Designing a minibinder for a bacterial CopG family regulator

The target is a bacterial CopG family transcriptional regulator.

Target sequence: MCEAKKEESRIGVAAVIVEDMDSVREINEALHAFSDLVVGRLGIPYRERGVSVISIILDGDPDRISALTGRLGKIKSVTVKAVMSKK

Starting binder: GDIIRARIKGKTLVVKYKGNTFRFQYDPEDKSAIVTEIDGKLDAEELRDAMEKPLALAFLEFIKAVANGEDVEMEIEVDD

Predicted structure:
């Protein structure tokens, strides 16, 4: 029981700042590869500052959420900060 | 903590956070919401903070409502 206590699904949020819109393709590829985790995306193109801010809502295995956020963080001109729910 | 008020009508999500109003247009095929209007004065750091949790929570509730086929009008209070 406790084992199954569960690595069960966690809600995560990845806040992503994109400074180069050419990186959007790589972001989309990563999201597609982990599409089972992606609940939705919330985007604010902040043209006045030349960046975009994207919030990616994730639900799934914490290790896979970490794998996705790690992949996003390796993309050039992309900054990622992720938080995970306690439940 | 901060109070988030979310109003959902059709494919539009309206979120009020720290005296700012965000209006998003939702695309159900893409499961994405893109801002169409921000009325307020958030700097980049405050916007990132909003996107990390308060706006994400409002959006999650919005997605659940859309999946049920409903327009949803919500006021969400978040303690950070």
């Amino acid at each position: 029981m406790c084992e199954a206590k569960k690595e069960e699904s966690r809600i995560g949020v990845a806040a992503v700042i994109v400074e180069d819109m050419d990186s959007v393709r790589e972001i989309n590829e990563a999201l597609h590869a982990f599409s089972d985790l992606v609940v939705g995306r919330l985007g604010i193109p902040y043209r006045e500052r030349g960046v975009s801010v994207i919030s990616i809502i994730l639900d799934g295995d914490p290790d896979r959420i970490s794998a996705l956020t790690g992949r996003l963080g390796k993309i050039k001109s992309v900054t990622v900060k992720a938080v995970m729910s306690k439940k | 903590g901060d109070i988030i008020r979310a109003r959902i009508k059709g494919k539009t999500l309206v979120v009020k956070y720290k005296g700012n109003t965000f209006r998003f247009q939702y695309d159900p095929e893409d499961k994405s919401a893109i801002v169409t209007e921000i009325d307020g004065k958030l700097d980049a750091e405050e916007l990132r903070d909003a996107m990390e949790k308060p706006l994400a929570l409002a959006f999650l509730e919005f997605i659940k409502a859309v999946a049920n086929g409903e327009d949803v009008e919500m006021e969400i209070e978040v303690d950070d």

All structures and binding effects here are predicted by computation, not measured in a laboratory.

What is the predicted effect of V35F on binding? Negative. Val35, on the binder's fourth strand, makes a backbone hydrogen bond with target Gly43 and packs against target Ile44. With phenylalanine there, the complex cannot be modelled with confidence. The ring may be too bulky where the two strands meet.

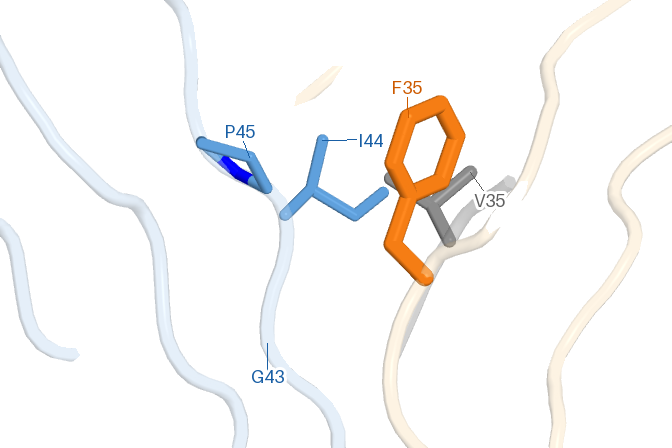
V35F near target Gly43, Ile44 and Pro45, with the old side chain gray, the new one orange and target residues blue. The close-ups each come from a single predicted structure, whose polar contacts are dashed; the text follows the consensus of the predictions, so the two can differ.

Does modelled binding get worse or better with A33S and M51Y? Worse, most likely. Binder Ala33 pairs its backbone with target Arg41 and Gly43, while Met51, on the binder's first helix, nestles against target Leu42, Ile44, Val53 and Ile54. The variant has no reliable placement. A rigid tyrosine may fit this greasy patch less well than flexible methionine, though the serine could also be responsible.

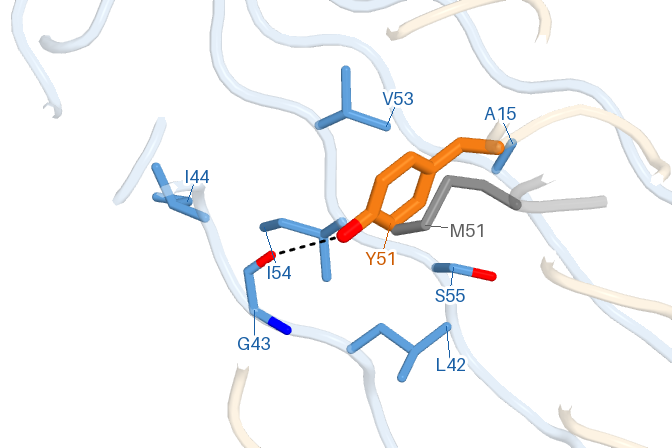
M51Y among target Leu42, Ile44, Val53 and Ile54.

After V35W and L47F, is the binder expected to attach better? No, less well. Binder Val35 and the helix residue Leu47 both lean on target Ile44, and Leu47 also meets target Tyr46. The variant's position is uncertain. Two larger rings may crowd this spot, in keeping with V35F.

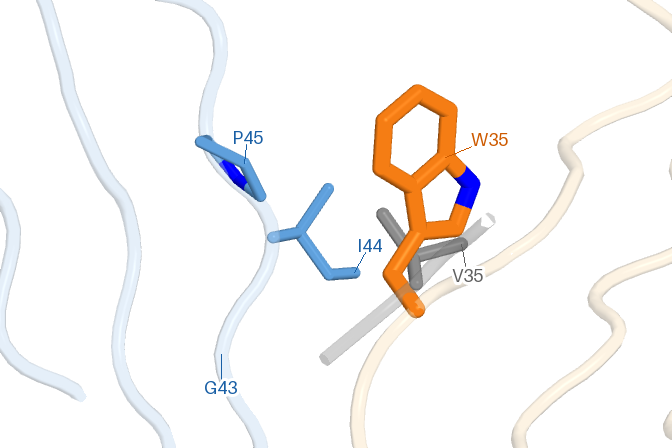
V35W beside target Gly43, Ile44 and Pro45.

Would A56G with F59M compromise the predicted hold? Yes, it likely would. On the binder's helix, Ala56 touches target Val13, and Phe59 covers target Gly40, Arg41, Leu42 and Ile57. No convincing complex emerges. Both edits plausibly cost packing, and glycine can also loosen a helix.

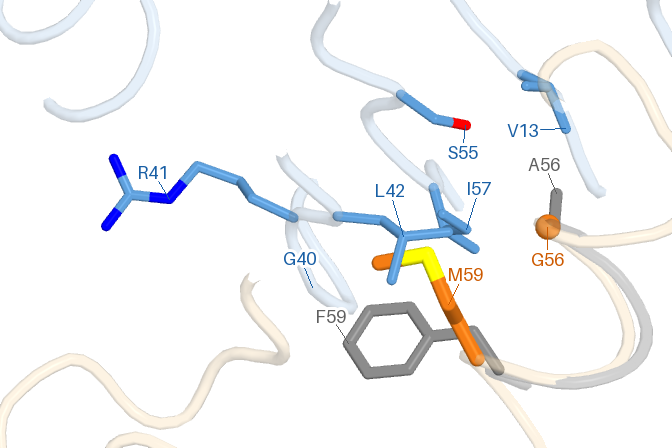
F59M and A56G laid onto the parent's pose, near target Val13, Leu42 and Ile57.

What do A44P and R48Q do to computed binding? The effect is positive, and this variant becomes the parent. Binder Ala44 only grazed target Arg49, but proline, which suits the start of a helix, packs against target Tyr46, Arg49 and Val51. Binder Arg48 had no lasting contact, whereas glutamine hydrogen-bonds to the backbone of target Ala15 and Thr79 and rests on Ala15, Ile17 and Lys81. The salt bridge to target Lys81 also passes from binder Glu52 to Asp49. Either edit could account for the gain.

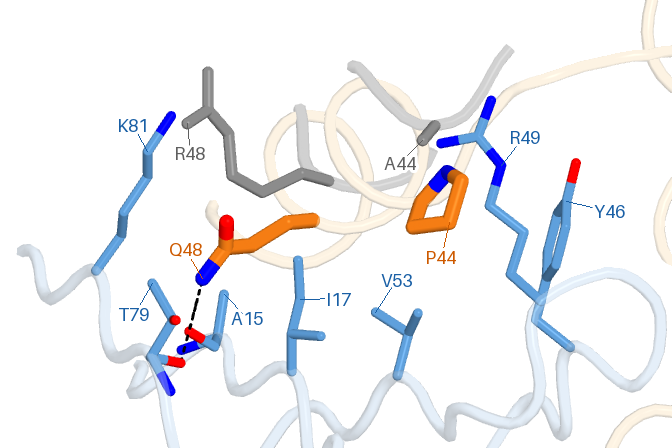
R48Q and A44P with target Ala15, Ile17, Tyr46, Arg49, Thr79 and Lys81.

Is predicted binding worse or better with A33N and E52R? Much worse, most likely. Binder Ala33 sits in the strand pairing, and Glu52, on the helix, lies against target Val83. The variant cannot be placed with confidence. Asparagine may disturb the pairing, or arginine may be repelled by the nearby target Lys81.

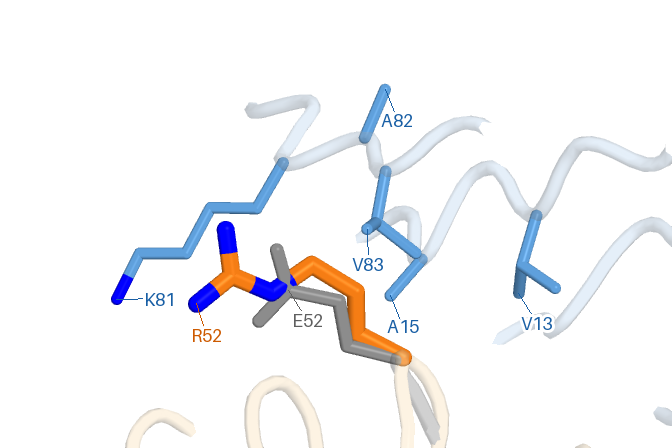
E52R near target Ala15, Lys81 and Val83.

With V35A and D79P, does the binder attach better in the model? Yes, and both edits carry forward. Binder Ala35 keeps valine's backbone bond to target Gly43 and its contact with Ile44, and binder Ile38 picks up packing on that isoleucine. Position 79, in a loop at the binder's tail, makes no steady contact either way. A smaller residue at 35 may let the strands settle together, though the proline's share is unknown.

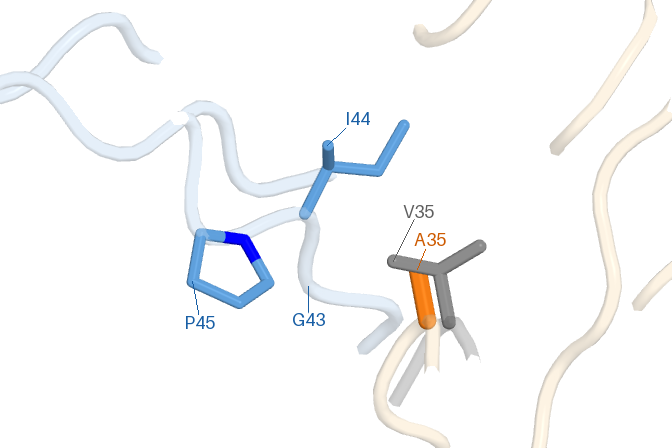
V35A beside target Gly43, Ile44 and Pro45.

Would A33Y compromise the expected hold? Yes, severely. Binder Ala33 makes backbone bonds to target Arg41 and Gly43, and with tyrosine there the model finds no dependable arrangement. As this edit comes alone, it is good evidence that a large ring does not fit here.

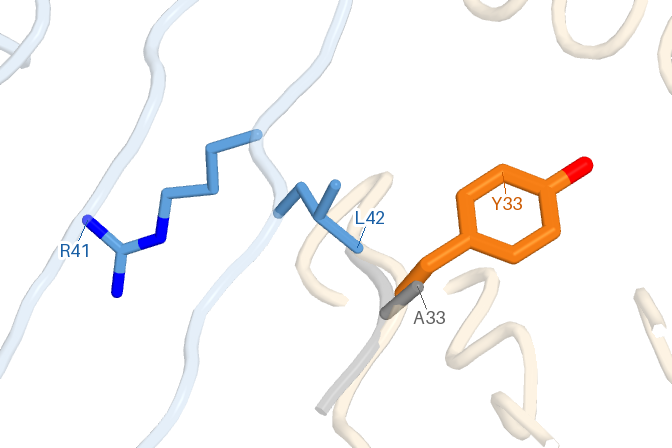
A33Y next to target Arg41 and Leu42.

What is the modelled effect of P44Q with F59V? Strongly negative. The binder gives up the proline lying against target Tyr46, Arg49 and Val51, along with the ring spanning target Gly40 to Leu42 and Ile57. Its placement becomes uncertain, perhaps because polar glutamine and short valine cannot cover the same surfaces.

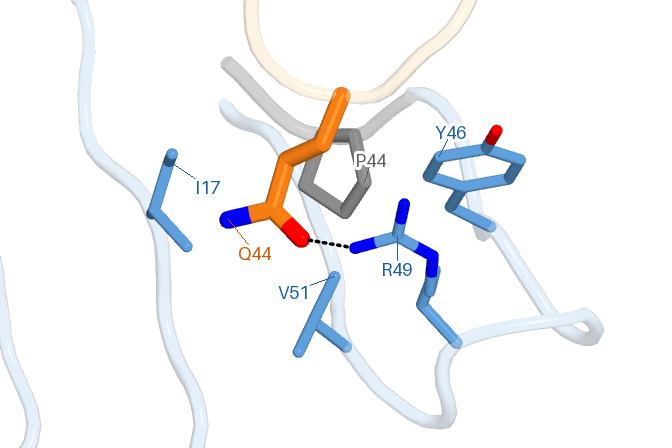
P44Q near target Ile17, Tyr46, Arg49 and Val51.

Does predicted binding get worse or better with S32E? Most likely neither, so the parent stands. Ser32, on the binder's pairing strand, already touches target Arg41, and glutamate adds a salt bridge to it. The charges match, but such a pair may gain little over what each partner gets from water.

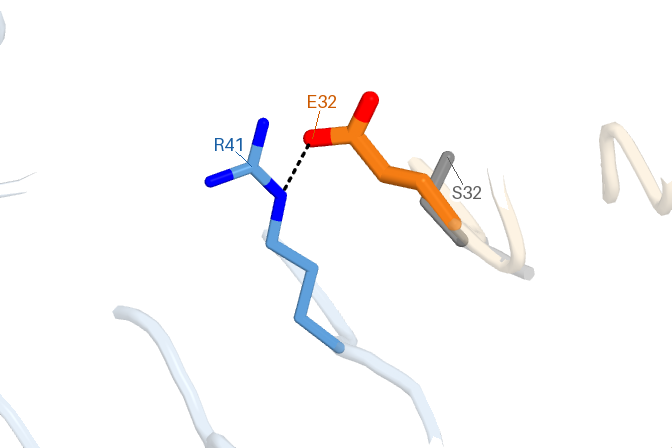
S32E alongside target Arg41.

After D43G and Q48L, should we expect the binder to attach better? No, about as before, and neither edit is kept. Binder loop position 43 only brushes target Tyr46 in both forms. Binder Leu48 loses glutamine's hydrogen bonds but packs on target Ala15, Val16, Ile17 and Lys81. Hydrophobic contact may be making up for the lost polar bonds.

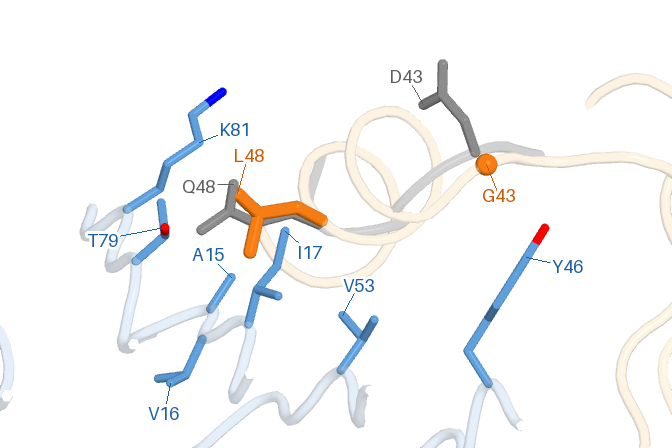
Q48L and D43G with target Ala15, Val16, Ile17, Tyr46 and Lys81.

Would A33H with D49Y compromise the computed hold? Yes, badly. Binder His33 loses alanine's backbone bonds and hardly reaches target Arg41, while Tyr49 gives up aspartate's salt bridge to target Lys81. The strand seems to slip: binder Lys31 and Ala35 lose their backbone bonds, and Ser32 and Thr36 bond to target Arg41 and Gly43 instead. This fits a need for a small residue at 33, though the missing salt bridge may contribute.

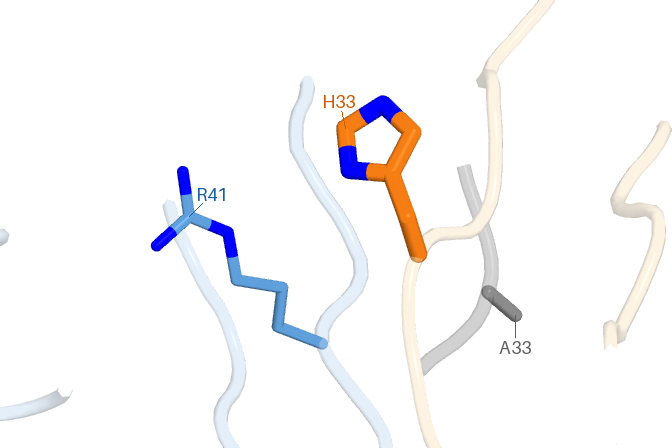
A33H near target Arg41, with the old binder laid onto the new pose.

What is the predicted effect of K31R with I38M? Strongly positive, making this the new parent. Both lie on the binder's pairing strand. Arg31 keeps lysine's backbone bond to target Arg41. Met38 keeps isoleucine's contact with target Ile44 and also reaches Tyr46, as its longer, flexible chain allows. That small change hardly explains so large a gain, and neither edit is tested alone.

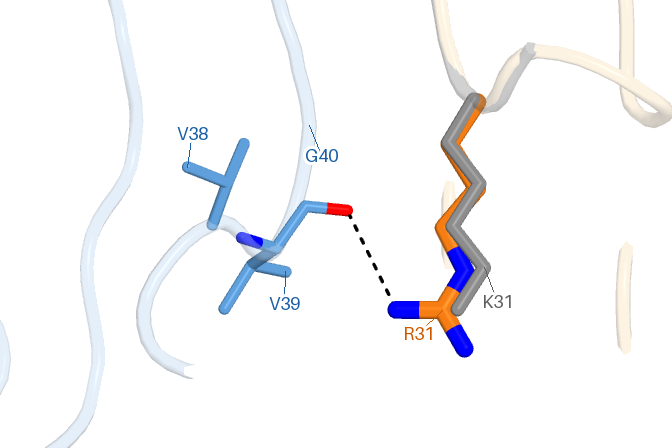
K31R near target Val38, Val39 and Gly40.

Is modelled binding worse or better with R31H and L55I? Worse, most likely. Binder His31 preserves the backbone bond to target Arg41. On the binder's helix, Leu55 skimmed target Leu42 and Ile44, while isoleucine skims only Leu42, and binder Met51 loses touch with target Gly43. Branching near the backbone might unsettle the helix packing, but the contacts give no clear cause.

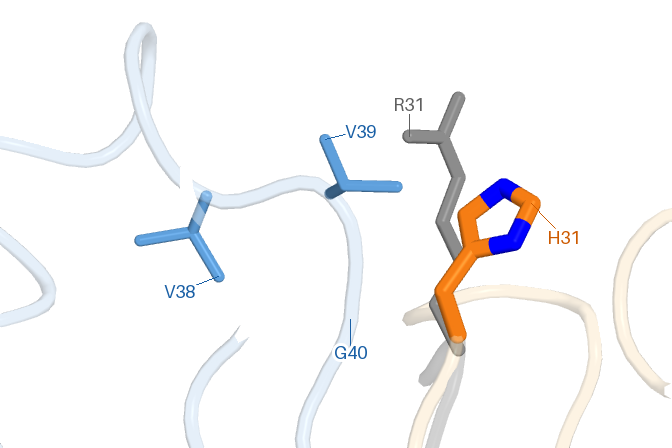
R31H near target Val38, Val39 and Gly40.

With L55F, is the binder predicted to attach better? No, less well. Binder Phe55 packs properly against target Ile44, which leucine only skimmed, but binder Met38 loses its own contact with that residue. The ring seems to displace a neighbor from an already occupied spot.

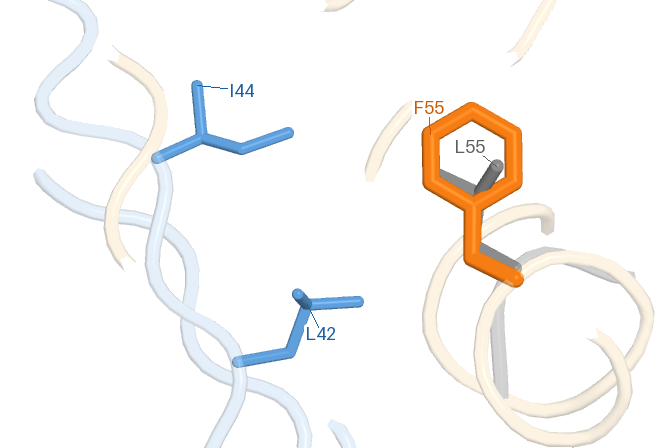
L55F beside target Leu42 and Ile44.

Would D43A with Q48V compromise the modelled hold? Yes, greatly. Binder position 43 remains marginal. Binder Val48 still touches target Ile17 and Lys81, but loses glutamine's hydrogen bonds and its packing on target Ala15. Binder Pro44 also parts from target Val51. Unlike leucine, valine may be too short to compensate, and it suits helices less well, although D43A could share the blame.

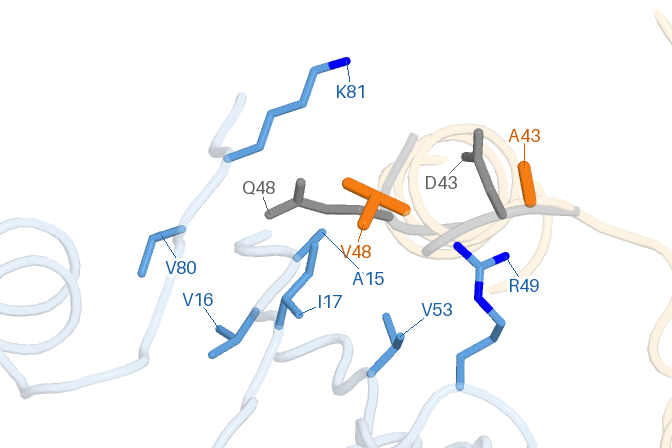
Q48V and D43A with target Ala15, Ile17, Arg49 and Lys81.

What do Q48L and F59N do to predicted binding? The effect is negative. Binder Leu48 again trades hydrogen bonds for packing on target Val16. Binder Asn59 still meets target Leu42 and Ile57 but no longer covers Gly40 and Arg41. Since Q48L was tolerated alongside D43G in an earlier parent, replacing the ring with a small polar group is the likelier cause.

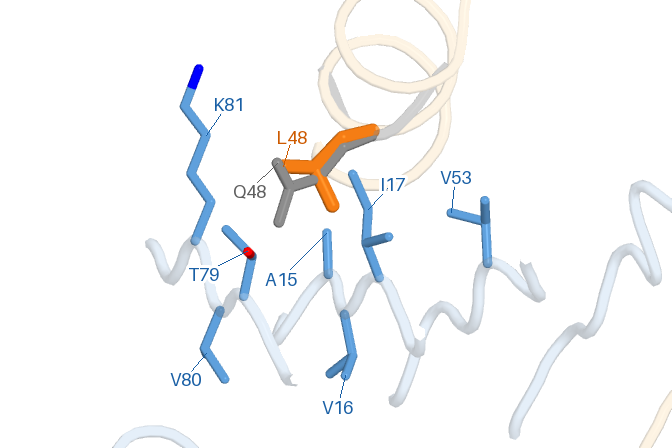
Q48L among target Ala15, Val16, Ile17, Thr79 and Lys81.

Does computed binding get worse or better with E52A? Better, most likely, and the edit is kept. Binder Glu52 lay against target Ala15 and Val83, while alanine touches target Lys81 instead. Removing a charge from beside two nonpolar side chains may help, especially as binder Asp49 already supplies a salt bridge to that lysine.

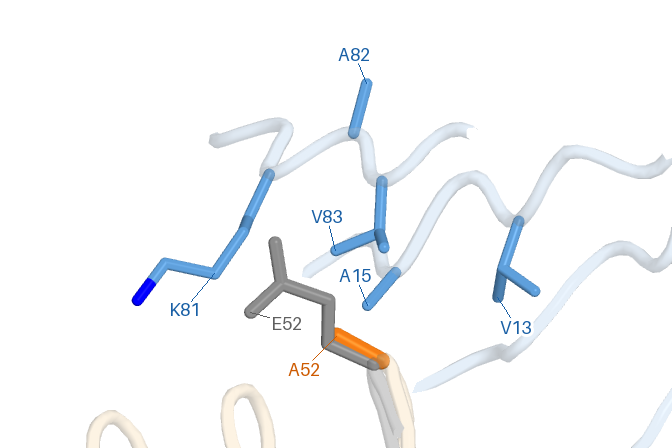
E52A near target Ala15, Lys81 and Val83.

The best design carries K31R, V35A, I38M, A44P, R48Q, E52A and D79P. It is predicted to bind far better than the starting binder, with a confidently modelled interface.

Final binder: GDIIRARIKGKTLVVKYKGNTFRFQYDPEDRSAIATEMDGKLDPEELQDAMAKPLALAFLEFIKAVANGEDVEMEIEVPD

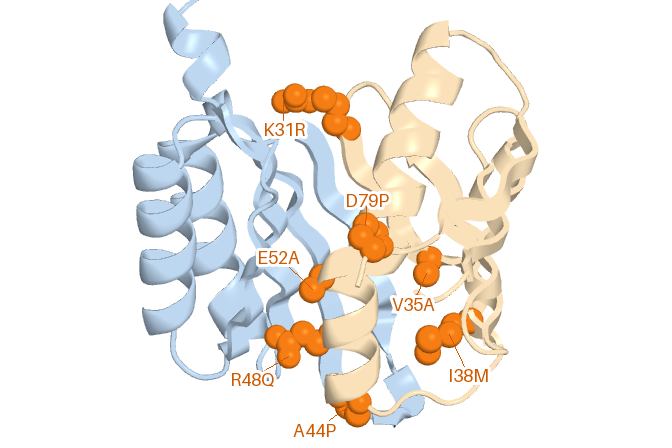
The final complex, with the target pale blue, the binder pale orange and side chains that differ from the start as orange spheres.

The predictions favor a binder that pairs a strand with the target's Arg41 to Gly43, through backbone bonds from binder positions 31, 33 and 35. Alanine suits 33 and 35, and every variant with a ring at either fares worse. Arginine is the preferred residue tried at 31, and in the final model it also hydrogen-bonds to the backbone of target Val38.

They also favor hydrophobic cover for target Leu42, Ile44, Tyr46 and Val53, supplied by binder Phe22, Phe24, Met38, Leu47 and Met51. Binder Pro44 meets target Tyr46, Arg49 and Val51, and Phe59 lies over target Leu42 and Ile57. Every variant replacing that proline or ring does worse, though always with a second edit.

Around target Ala15, Thr79 and Lys81, the models favor binder Gln48 for its hydrogen bonds to the backbone, with leucine apparently tolerated, along with Asp49 for the salt bridge and a small, uncharged residue at 52. They argue against bulk along the paired strand, extra crowding at target Ile44 and probably a short, branched residue at binder position 48, and they show no reward for adding a salt bridge to target Arg41 from position 32.